# Reading a minibinder's interface with a sulfotransferase domain

The target is a sulfotransferase domain-containing protein from Roseobacteraceae, possibly just one domain of it: MILADSIGFAATHTISEILSGIPNAEVRHGTRNFAKGGAVGEEDTPVDQFVAEMKQSAASGKRVYAVHCLYSAPQGREVCLANGVKHRIIVREPVRHVRSCFAWWVKKTLGGDQVGYRKMVTLDEHLLSKLPIPRNFPNAAYAAALSHVMQFNIEALEAGCEILQMERLVSEEDYFRESFDVPDDVTLSHFSGAEVHRASHKDKLEGLGVGEANEDALRQVVRWTVAGKTTSFAEMSARLGYS

The starting design is a 74-residue minibinder: DEEEKLRELIRKFGDNIYNAKSKEEFKKFLREFIKELEELFPGGDDSVVNFYLKYAKAALKFLKKDDDDDDDDD

The two are predicted to dock like this:
Amino acid sequence: MILADSIGFAATHTISEILSGIPNAEVRHGTRNFAKGGAVGEEDTPVDQFVAEMKQSAASGKRVYAVHCLYSAPQGREVCLANGVKHRIIVREPVRHVRSCFAWWVKKTLGGDQVGYRKMVTLDEHLLSKLPIPRNFPNAAYAAALSHVMQFNIEALEAGCEILQMERLVSEEDYFRESFDVPDDVTLSHFSGAEVHRASHKDKLEGLGVGEANEDALRQVVRWTVAGKTTSFAEMSARLGYS
Amino acid sequence: DEEEKLRELIRKFGDNIYNAKSKEEFKKFLREFIKELEELFPGGDDSVVNFYLKYAKAALKFLKKDDDDDDDDD
Repeated sequence: MILADSIGFAATHTISEILSGIPNAEVRHGTRNFAKGGAVGEEDTPVDQFVAEMKQSAASGKRVYAVHCLYSAPQGREVCLANGVKHRIIVREPVRHVRSCFAWWVKKTLGGDQVGYRKMVTLDEHLLSKLPIPRNFPNAAYAAALSHVMQFNIEALEAGCEILQMERLVSEEDYFRESFDVPDDVTLSHFSGAEVHRASHKDKLEGLGVGEANEDALRQVVRWTVAGKTTSFAEMSARLGYS
Repeated sequence: DEEEKLRELIRKFGDNIYNAKSKEEFKKFLREFIKELEELFPGGDDSVVNFYLKYAKAALKFLKKDDDDDDDDD
């Protein structure tokens, strides 16, 4: 039993499809697949209940995987370890990861998500207002995406979560096998070396007049603090194995 | 004072979208927000006013695109 969580935008649909090709596998997508356009929860399944369901399926002899459940990494780790479930966090090269999250965050906010709007207002008033960076929508949305990715990854790092690099998962079969306890005698028939395509999200935002964010400037100044420890984007990237 | 009026409009719009029950209500609130921003700040040169005007106009354009996509389903 393995729960491999992520903030999203980390090829979780592709990873799920590779896993689904494993004989006797049950692959769960705990909080609706963003790549399929699913909405998060008519009802959030508590992490305890979700892990109990994984254990029931494993007791029937299935190889149980869960991918992209959107639990907090510290809480997900704690519950998984208490129940004999292996816990992993899938990460991506942080610059590219934030860029994908930015495109999604823009769409969410343009579509009227009140959480997205309030986050944008908060970041403008408490962050952008204090910086020599233009106070505009793309910068507020980028700051929101950046903070979202940094929060998830830094909380995972501080909790001591085991990190899996998306790029290696989709391109290195031996890395995938070790990461998901795949026996040597199992053929990964769906493993094809998946590619990351970003053009489709850009296409949907073109012509809307959103503009470009000051990405590098924002990455240099945004910090995230967990339990009194402040981590920079560069420090986070190095700890994730991307520097 | 104008800064306080802008903050009040930003907060009011936030409350409106929190209570919005449909895509059409959200479009209505976007149109109202644009109108209020333009009336209160007719010059349009304030960077924060331009932030919210560009956001609201982009959101209306996005939602009209989304309606057309839904209508074009075979």

The site comprises a largely helical stretch of the target from K107 to D124, with a turn at G111 and G112, a patch from P134 to A140, and a segment from K204 to V210. The binder's helix 1 lies against target Q114, Y117 and V121, helix 2 meets the turn, and helix 3 spans all three regions ahead of an aspartate tail. Residues numbered above 74 belong to the target, and the rest are the binder's unless stated otherwise.

All structures and binding changes here come from computational prediction, with nothing measured in the lab. Each mutant is made from the best design so far, called the baseline, and compared with it.

## The face against target Y117

The first mutant is I10V/F26Y/Y55S. I10 touches target V121 and hydrogen-bonds through its backbone to Y117, while F26 rests on the glycine turn. Y55 sits among T109, L110, Y117, M120 and F137, hydrogen-bonding to the T109 backbone. The combination is likely a large setback. No reliable bound pose emerges. Serine may leave a cavity where the Y55 ring was, but the three effects cannot be separated here.

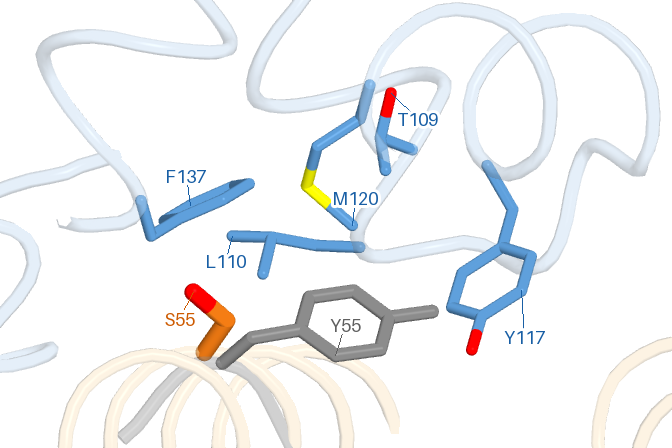
Y55S, laid onto the baseline pose, with the old side chain gray, the new one orange, and target T109, L110, Y117, M120 and F137 blue. The close-ups each come from a single predicted structure, whose polar contacts are dashed; only those that persist from model to model count as bonds in the text.

F13H/I17R/F33L changes three neighbors of target Y117: F13 lies against it, I17 touches both it and Q114, and F33 only grazes it. Carrying these mutations, the binder is predicted to bind less well than the baseline. H13 keeps its contact, L33 has no steady one, and R17 moves to G112, hydrogen-bonding to its backbone. A58 and L63 gain contacts with L110 and G111, while Y55 loses its bond to T109. Thinner hydrophobic cover around Y117 may outweigh the gains.

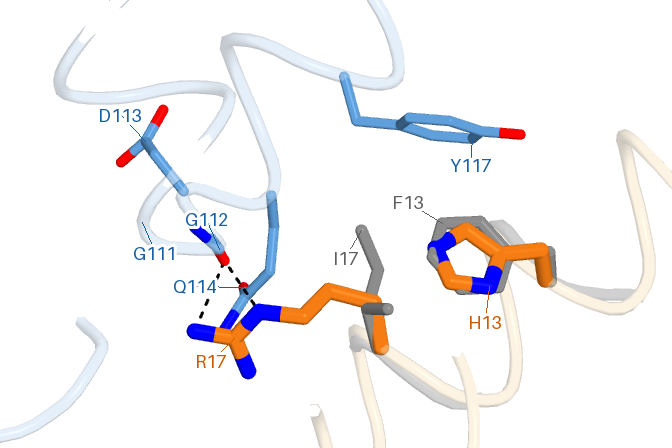
I17R and F13H beside target G112, Q114 and Y117.

## Along helix 3

In Y52L/K61L/K65Y, the outgoing Y52 contacts target Y117 and V121, K61 leans on L208, and K65 hydrogen-bonds to the E206 backbone. Of the two designs, the better predicted binder is the baseline, by far. The mutant cannot be placed with confidence. Leucine may cover less surface than the Y52 ring, though losing the lysines could also matter.

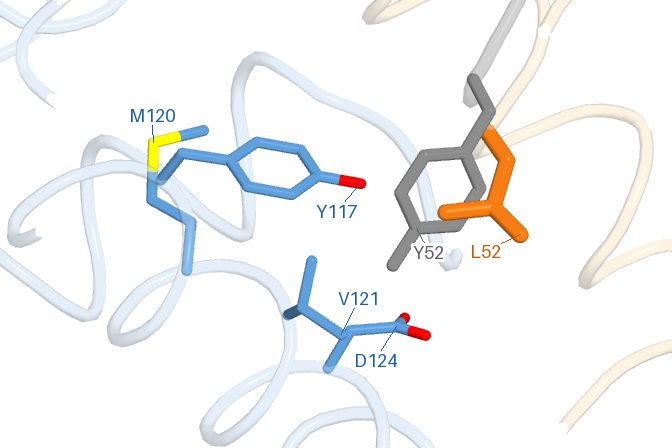
Y52L with target Y117, M120, V121 and D124.

Y52K/F62L/K65R revisits two of those positions and adds F62, which lies across target K107, L110, G111 and L208. Predicted affinity falls far below the baseline's. There is no dependable pose to inspect, but removing two rings and putting a charge beside V121 plausibly undermines the hydrophobic face.

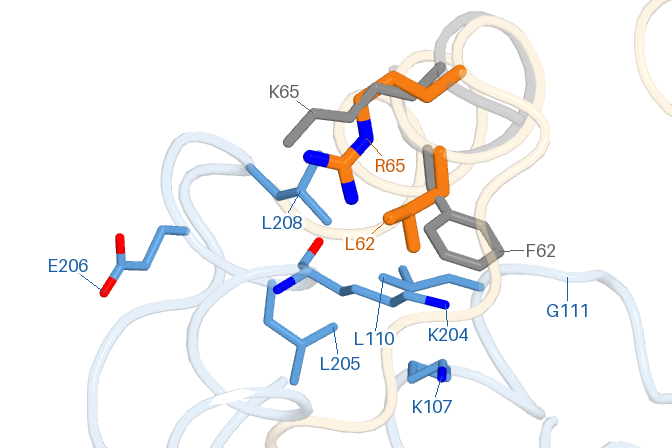
F62L and K65R, laid onto the baseline pose, near target K107, L110, E206 and L208.

F51H/Y52M/K61T again alters the contacts with target Y117, V121 and L208, and also replaces F51, which nestles among D124, R135, N136, F137 and A140. In a word, the prediction is worse, and by a wide margin. The binder finds no convincing placement. The more polar histidine may suit this niche poorly, although either companion mutation could be responsible.

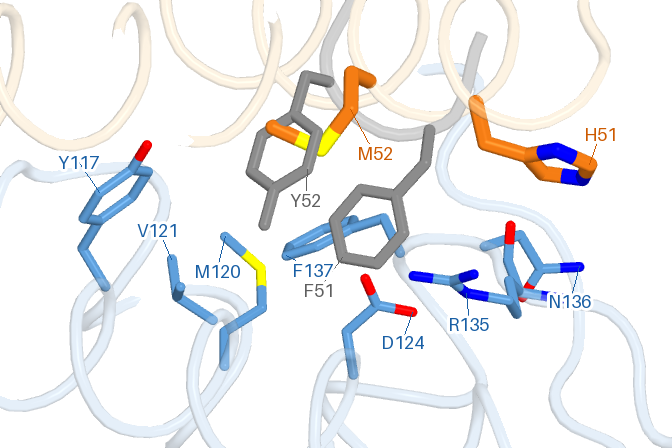
F51H and Y52M, laid onto the baseline pose, with target Y117, V121, D124, R135 and F137.

Y52L/Y55F/L63K changes both helix 3 tyrosines that touch target Y117, plus a leucine that brushes L110 and G111. Once these mutations are introduced, the modelled interaction weakens sharply. No trustworthy pose remains. Y52L has now appeared in two poor mutants, which makes it a suspect without isolating its effect.

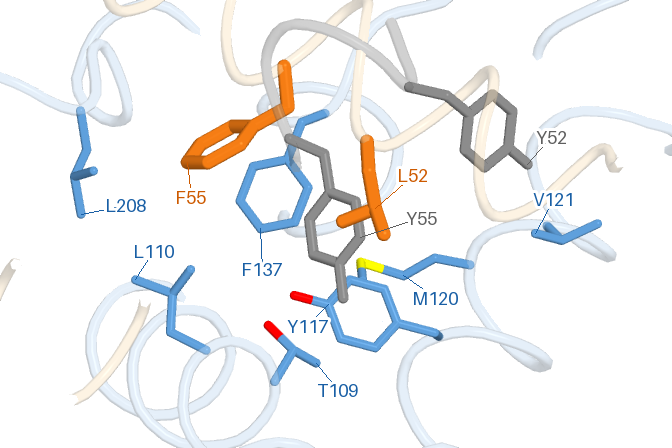
Y55F and Y52L among target T109, L110, Y117, V121 and F137.

## Helix 2 and the glycine turn

F26Y, on its own, adds a hydroxyl to the ring resting on target G111 and G112. It is likely an improvement, and becomes the baseline. Y26 keeps both contacts, adds L110, and hydrogen-bonds to the backbones of L110 and G112, although Y55 loses its bond to T109. Turns often expose backbone polar groups, and tyrosine probably helps by satisfying them while preserving the ring's packing. The first mutant's trouble therefore seems to involve I10V or Y55S.

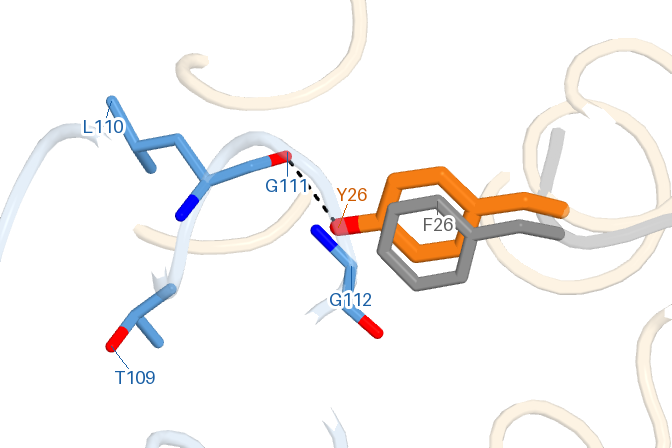
F26Y beside target T109, L110, G111 and G112.

F33W enlarges a ring that only just reaches target Y117. Carrying it, the binder is impaired in predicted binding, so F33 stays. W33 does settle against Y117, and the bond from Y55 to T109 returns, so the contacts do not explain the loss.

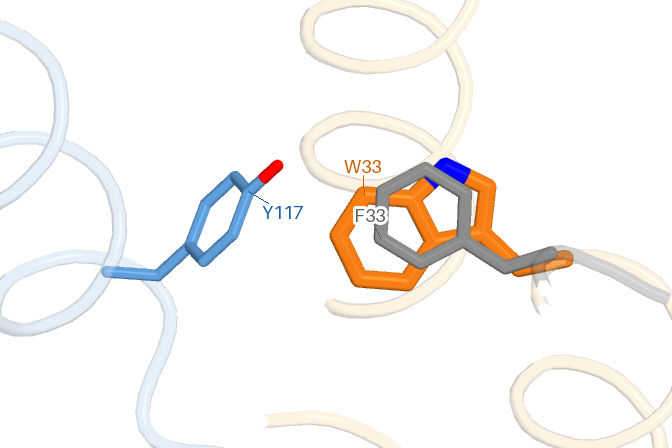
F33W next to target Y117.

## The aromatic contacts and the acidic tail

Y26H/F51E/D74Q replaces the tyrosine bonded to the turn, the ring in the niche by target F137, and a terminal aspartate with no steady partner. Between mutant and baseline, the prediction strongly prefers the baseline. The pose shifts: H26 retains only G112, E51 retains only N136, and Q74 skims target F9, S100 and H197. V48 also loses R135, and Y52 loses Y117. Disruption at the two aromatic positions seems a likelier cause than the tail change.

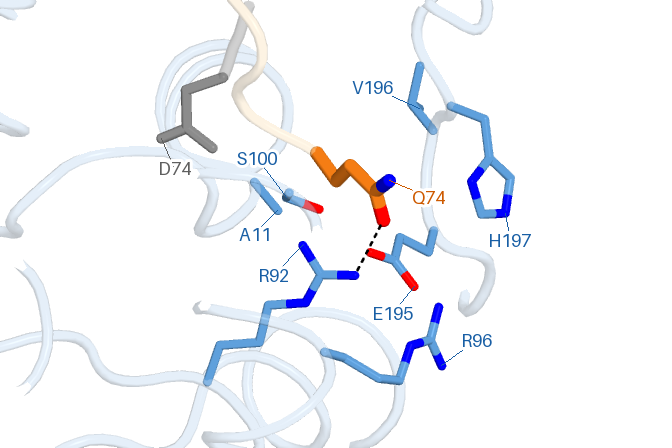
D74Q, with the baseline binder laid onto the new pose, near target R96, S100 and H197.

Y55D/F62R/D70L puts charges in place of two rings that share target L110, with Y55 also reaching F137 and F62 reaching L208. D70 has no lasting contact. The mutant's computed affinity is greatly reduced. Its position on the target is uncertain, plausibly because burying charges against these nonpolar side chains is costly.

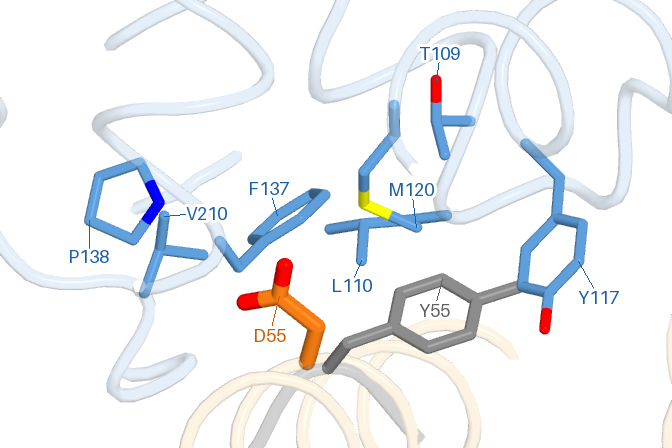
Y55D, laid onto the baseline pose, among target T109, L110, Y117, M120 and F137.

D69N removes the charge from a tail residue that lightly touches target K204. The one-word summary of this prediction is neutral, and the baseline stays. N69 has no steady partner, suggesting that the K204 contact contributes little.

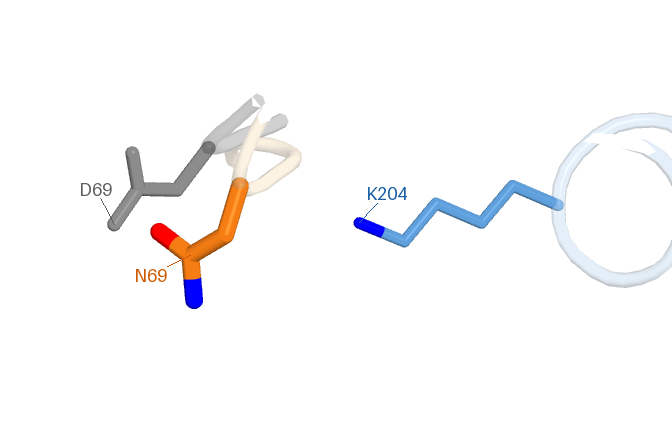
D69N with target K204.

Y52V/A58W/K61Y shrinks a residue lying against target Y117 and V121 and installs large rings at two positions touching L208. With these mutations in place, the interaction is expected to weaken severely. No reliable pose is found. Crowding around L208, loss of the Y52 ring, or both could account for it.

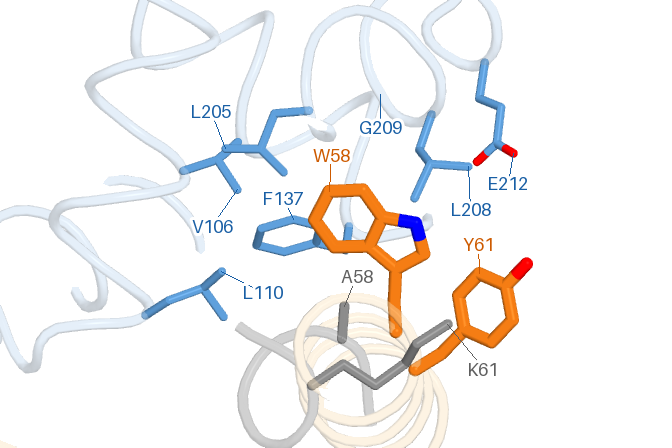
A58W and K61Y near target L110, F137, L205 and L208.

D72A trims a tail aspartate that makes no consistent contact. It is likely a wash, and is not kept. A72 is equally unengaged, presumably because this position lies outside the interface.

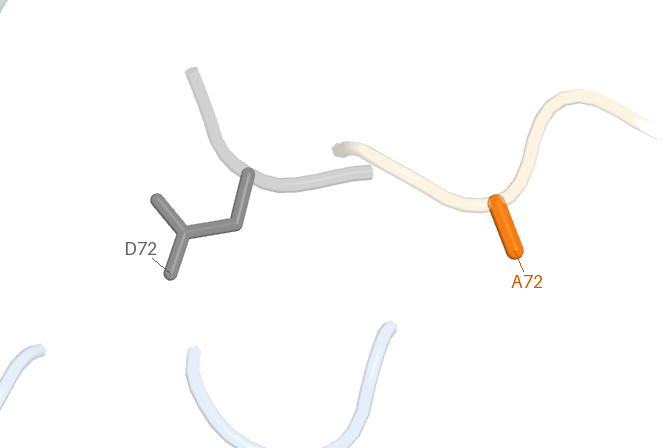
D72A, with the baseline binder laid onto the new pose and no target residue close enough to draw.

I10N/I17V/Y26V alters I10, against target Y117 and V121, I17, against Q114 and Y117, and Y26 at the turn. Carrying this set, the binder is predicted to be heavily impaired. It has no well-defined pose. Valine cannot supply the Y26 ring or hydroxyl, and both helix 1 mutations reduce hydrophobic surface, so several losses may add up.

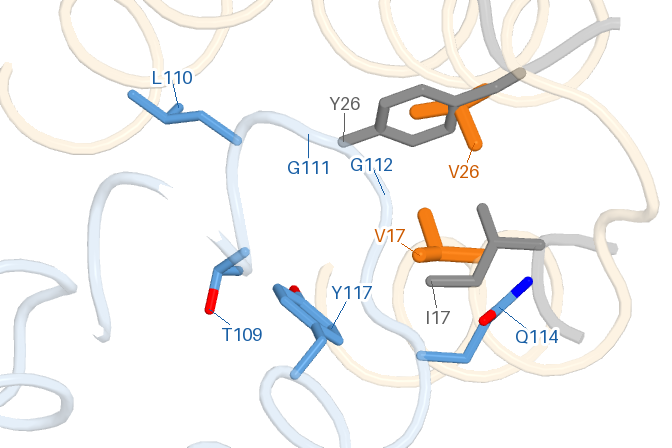
Y26V and I17V beside target L110, G112, Q114 and Y117.

F62Y adds a hydroxyl to the ring spanning target K107, L110, G111 and L208. Of mutant and baseline, neither is the clearly better predicted binder, so F62 remains. Y62 touches the same residues and, unlike Y26, gains no hydrogen bond to the target. The ring probably does the work here.

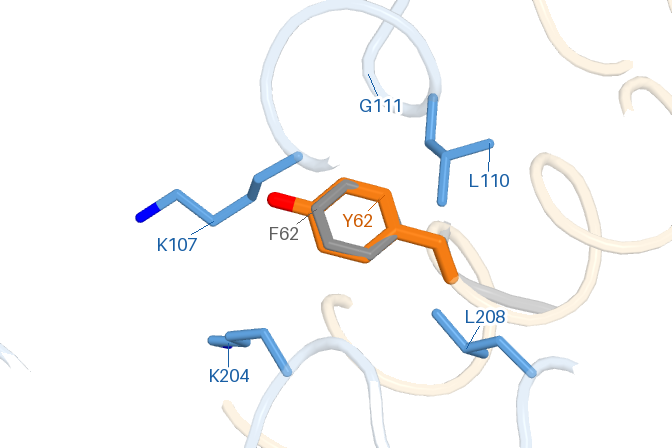
F62Y among target K107, L110, G111 and L208.

D67W places a bulky aromatic at a tail position with no stable target contact. Predicted affinity roughly matches the baseline's, and the mutation is dropped. W67 finds no steady partner either, suggesting that hydrophobic bulk offers little unless it is held against the target.

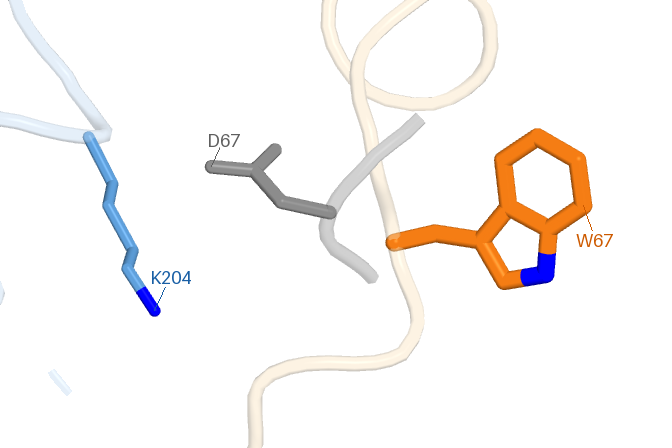
D67W with target K204.

## Helix 3 between target R135 and L208

S47E/Y55F/A58L changes a serine that grazes target R135, the tyrosine among T109, L110, Y117 and F137, and an alanine touching L208. Summed up in a word, the prediction is better, and all three mutations are carried forward.

E47 lies against R135 and hydrogen-bonds to its backbone; despite their opposite charges, no salt bridge is modelled. F55 keeps the tyrosine's neighbors and adds M120, while L58 reaches V210 as well as L208. Elsewhere, Y52 gains M120, F62 gains L205, and K61 hydrogen-bonds to the L208 backbone. Helix 3 appears to fit more snugly, though no single mutation can take the credit. Y55 already lacks its bond to T109 in the preceding baseline, so its hydroxyl may be cheap to give up.

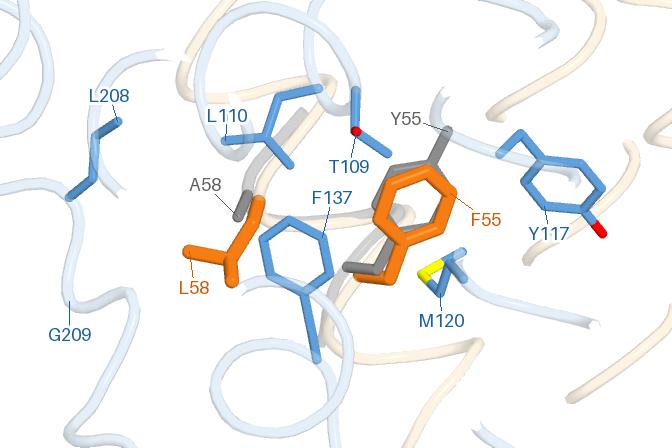
Y55F and A58L with target L110, Y117, M120, F137 and L208.

## The whole interface

The best design overall carries F26Y/S47E/Y55F/A58L and is predicted to bind better than the starting design: DEEEKLRELIRKFGDNIYNAKSKEEYKKFLREFIKELEELFPGGDDEVVNFYLKFAKLALKFLKKDDDDDDDDD

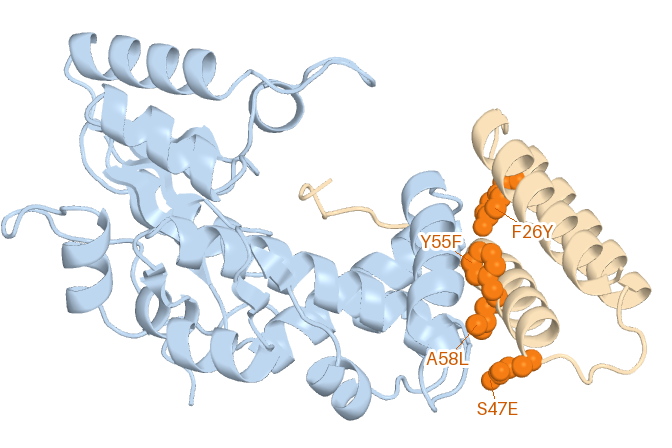
The final complex, with the target pale blue, the binder pale orange, and side chains that differ from the start as orange spheres.

The predictions favor a hydrophobic face edged with hydrogen bonds to the target's backbone. The clearest preference, and the only gain isolated by a single mutation, is tyrosine at binder position 26, covering the glycine turn and bonding to target L110 and G112.

On helix 3, they favor rings at 51, by target R135 and F137; at 52 and 55, around Y117 and M120; and at 62, between L110 and L208, where phenylalanine and tyrosine serve about equally. E47, F55 and L58 are favored as a set. The best design also keeps nonpolar I10, F13 and I17 around target Y117, and K61 and K65 bonded to the backbone from E206 to L208.

The predictions argue against replacing the interface rings with small, aliphatic, more polar or charged side chains, although that evidence comes entirely from combined mutations. They also disfavor tryptophan at 33, despite its added contact, and offer no clear reward for the single mutations tried in the acidic tail.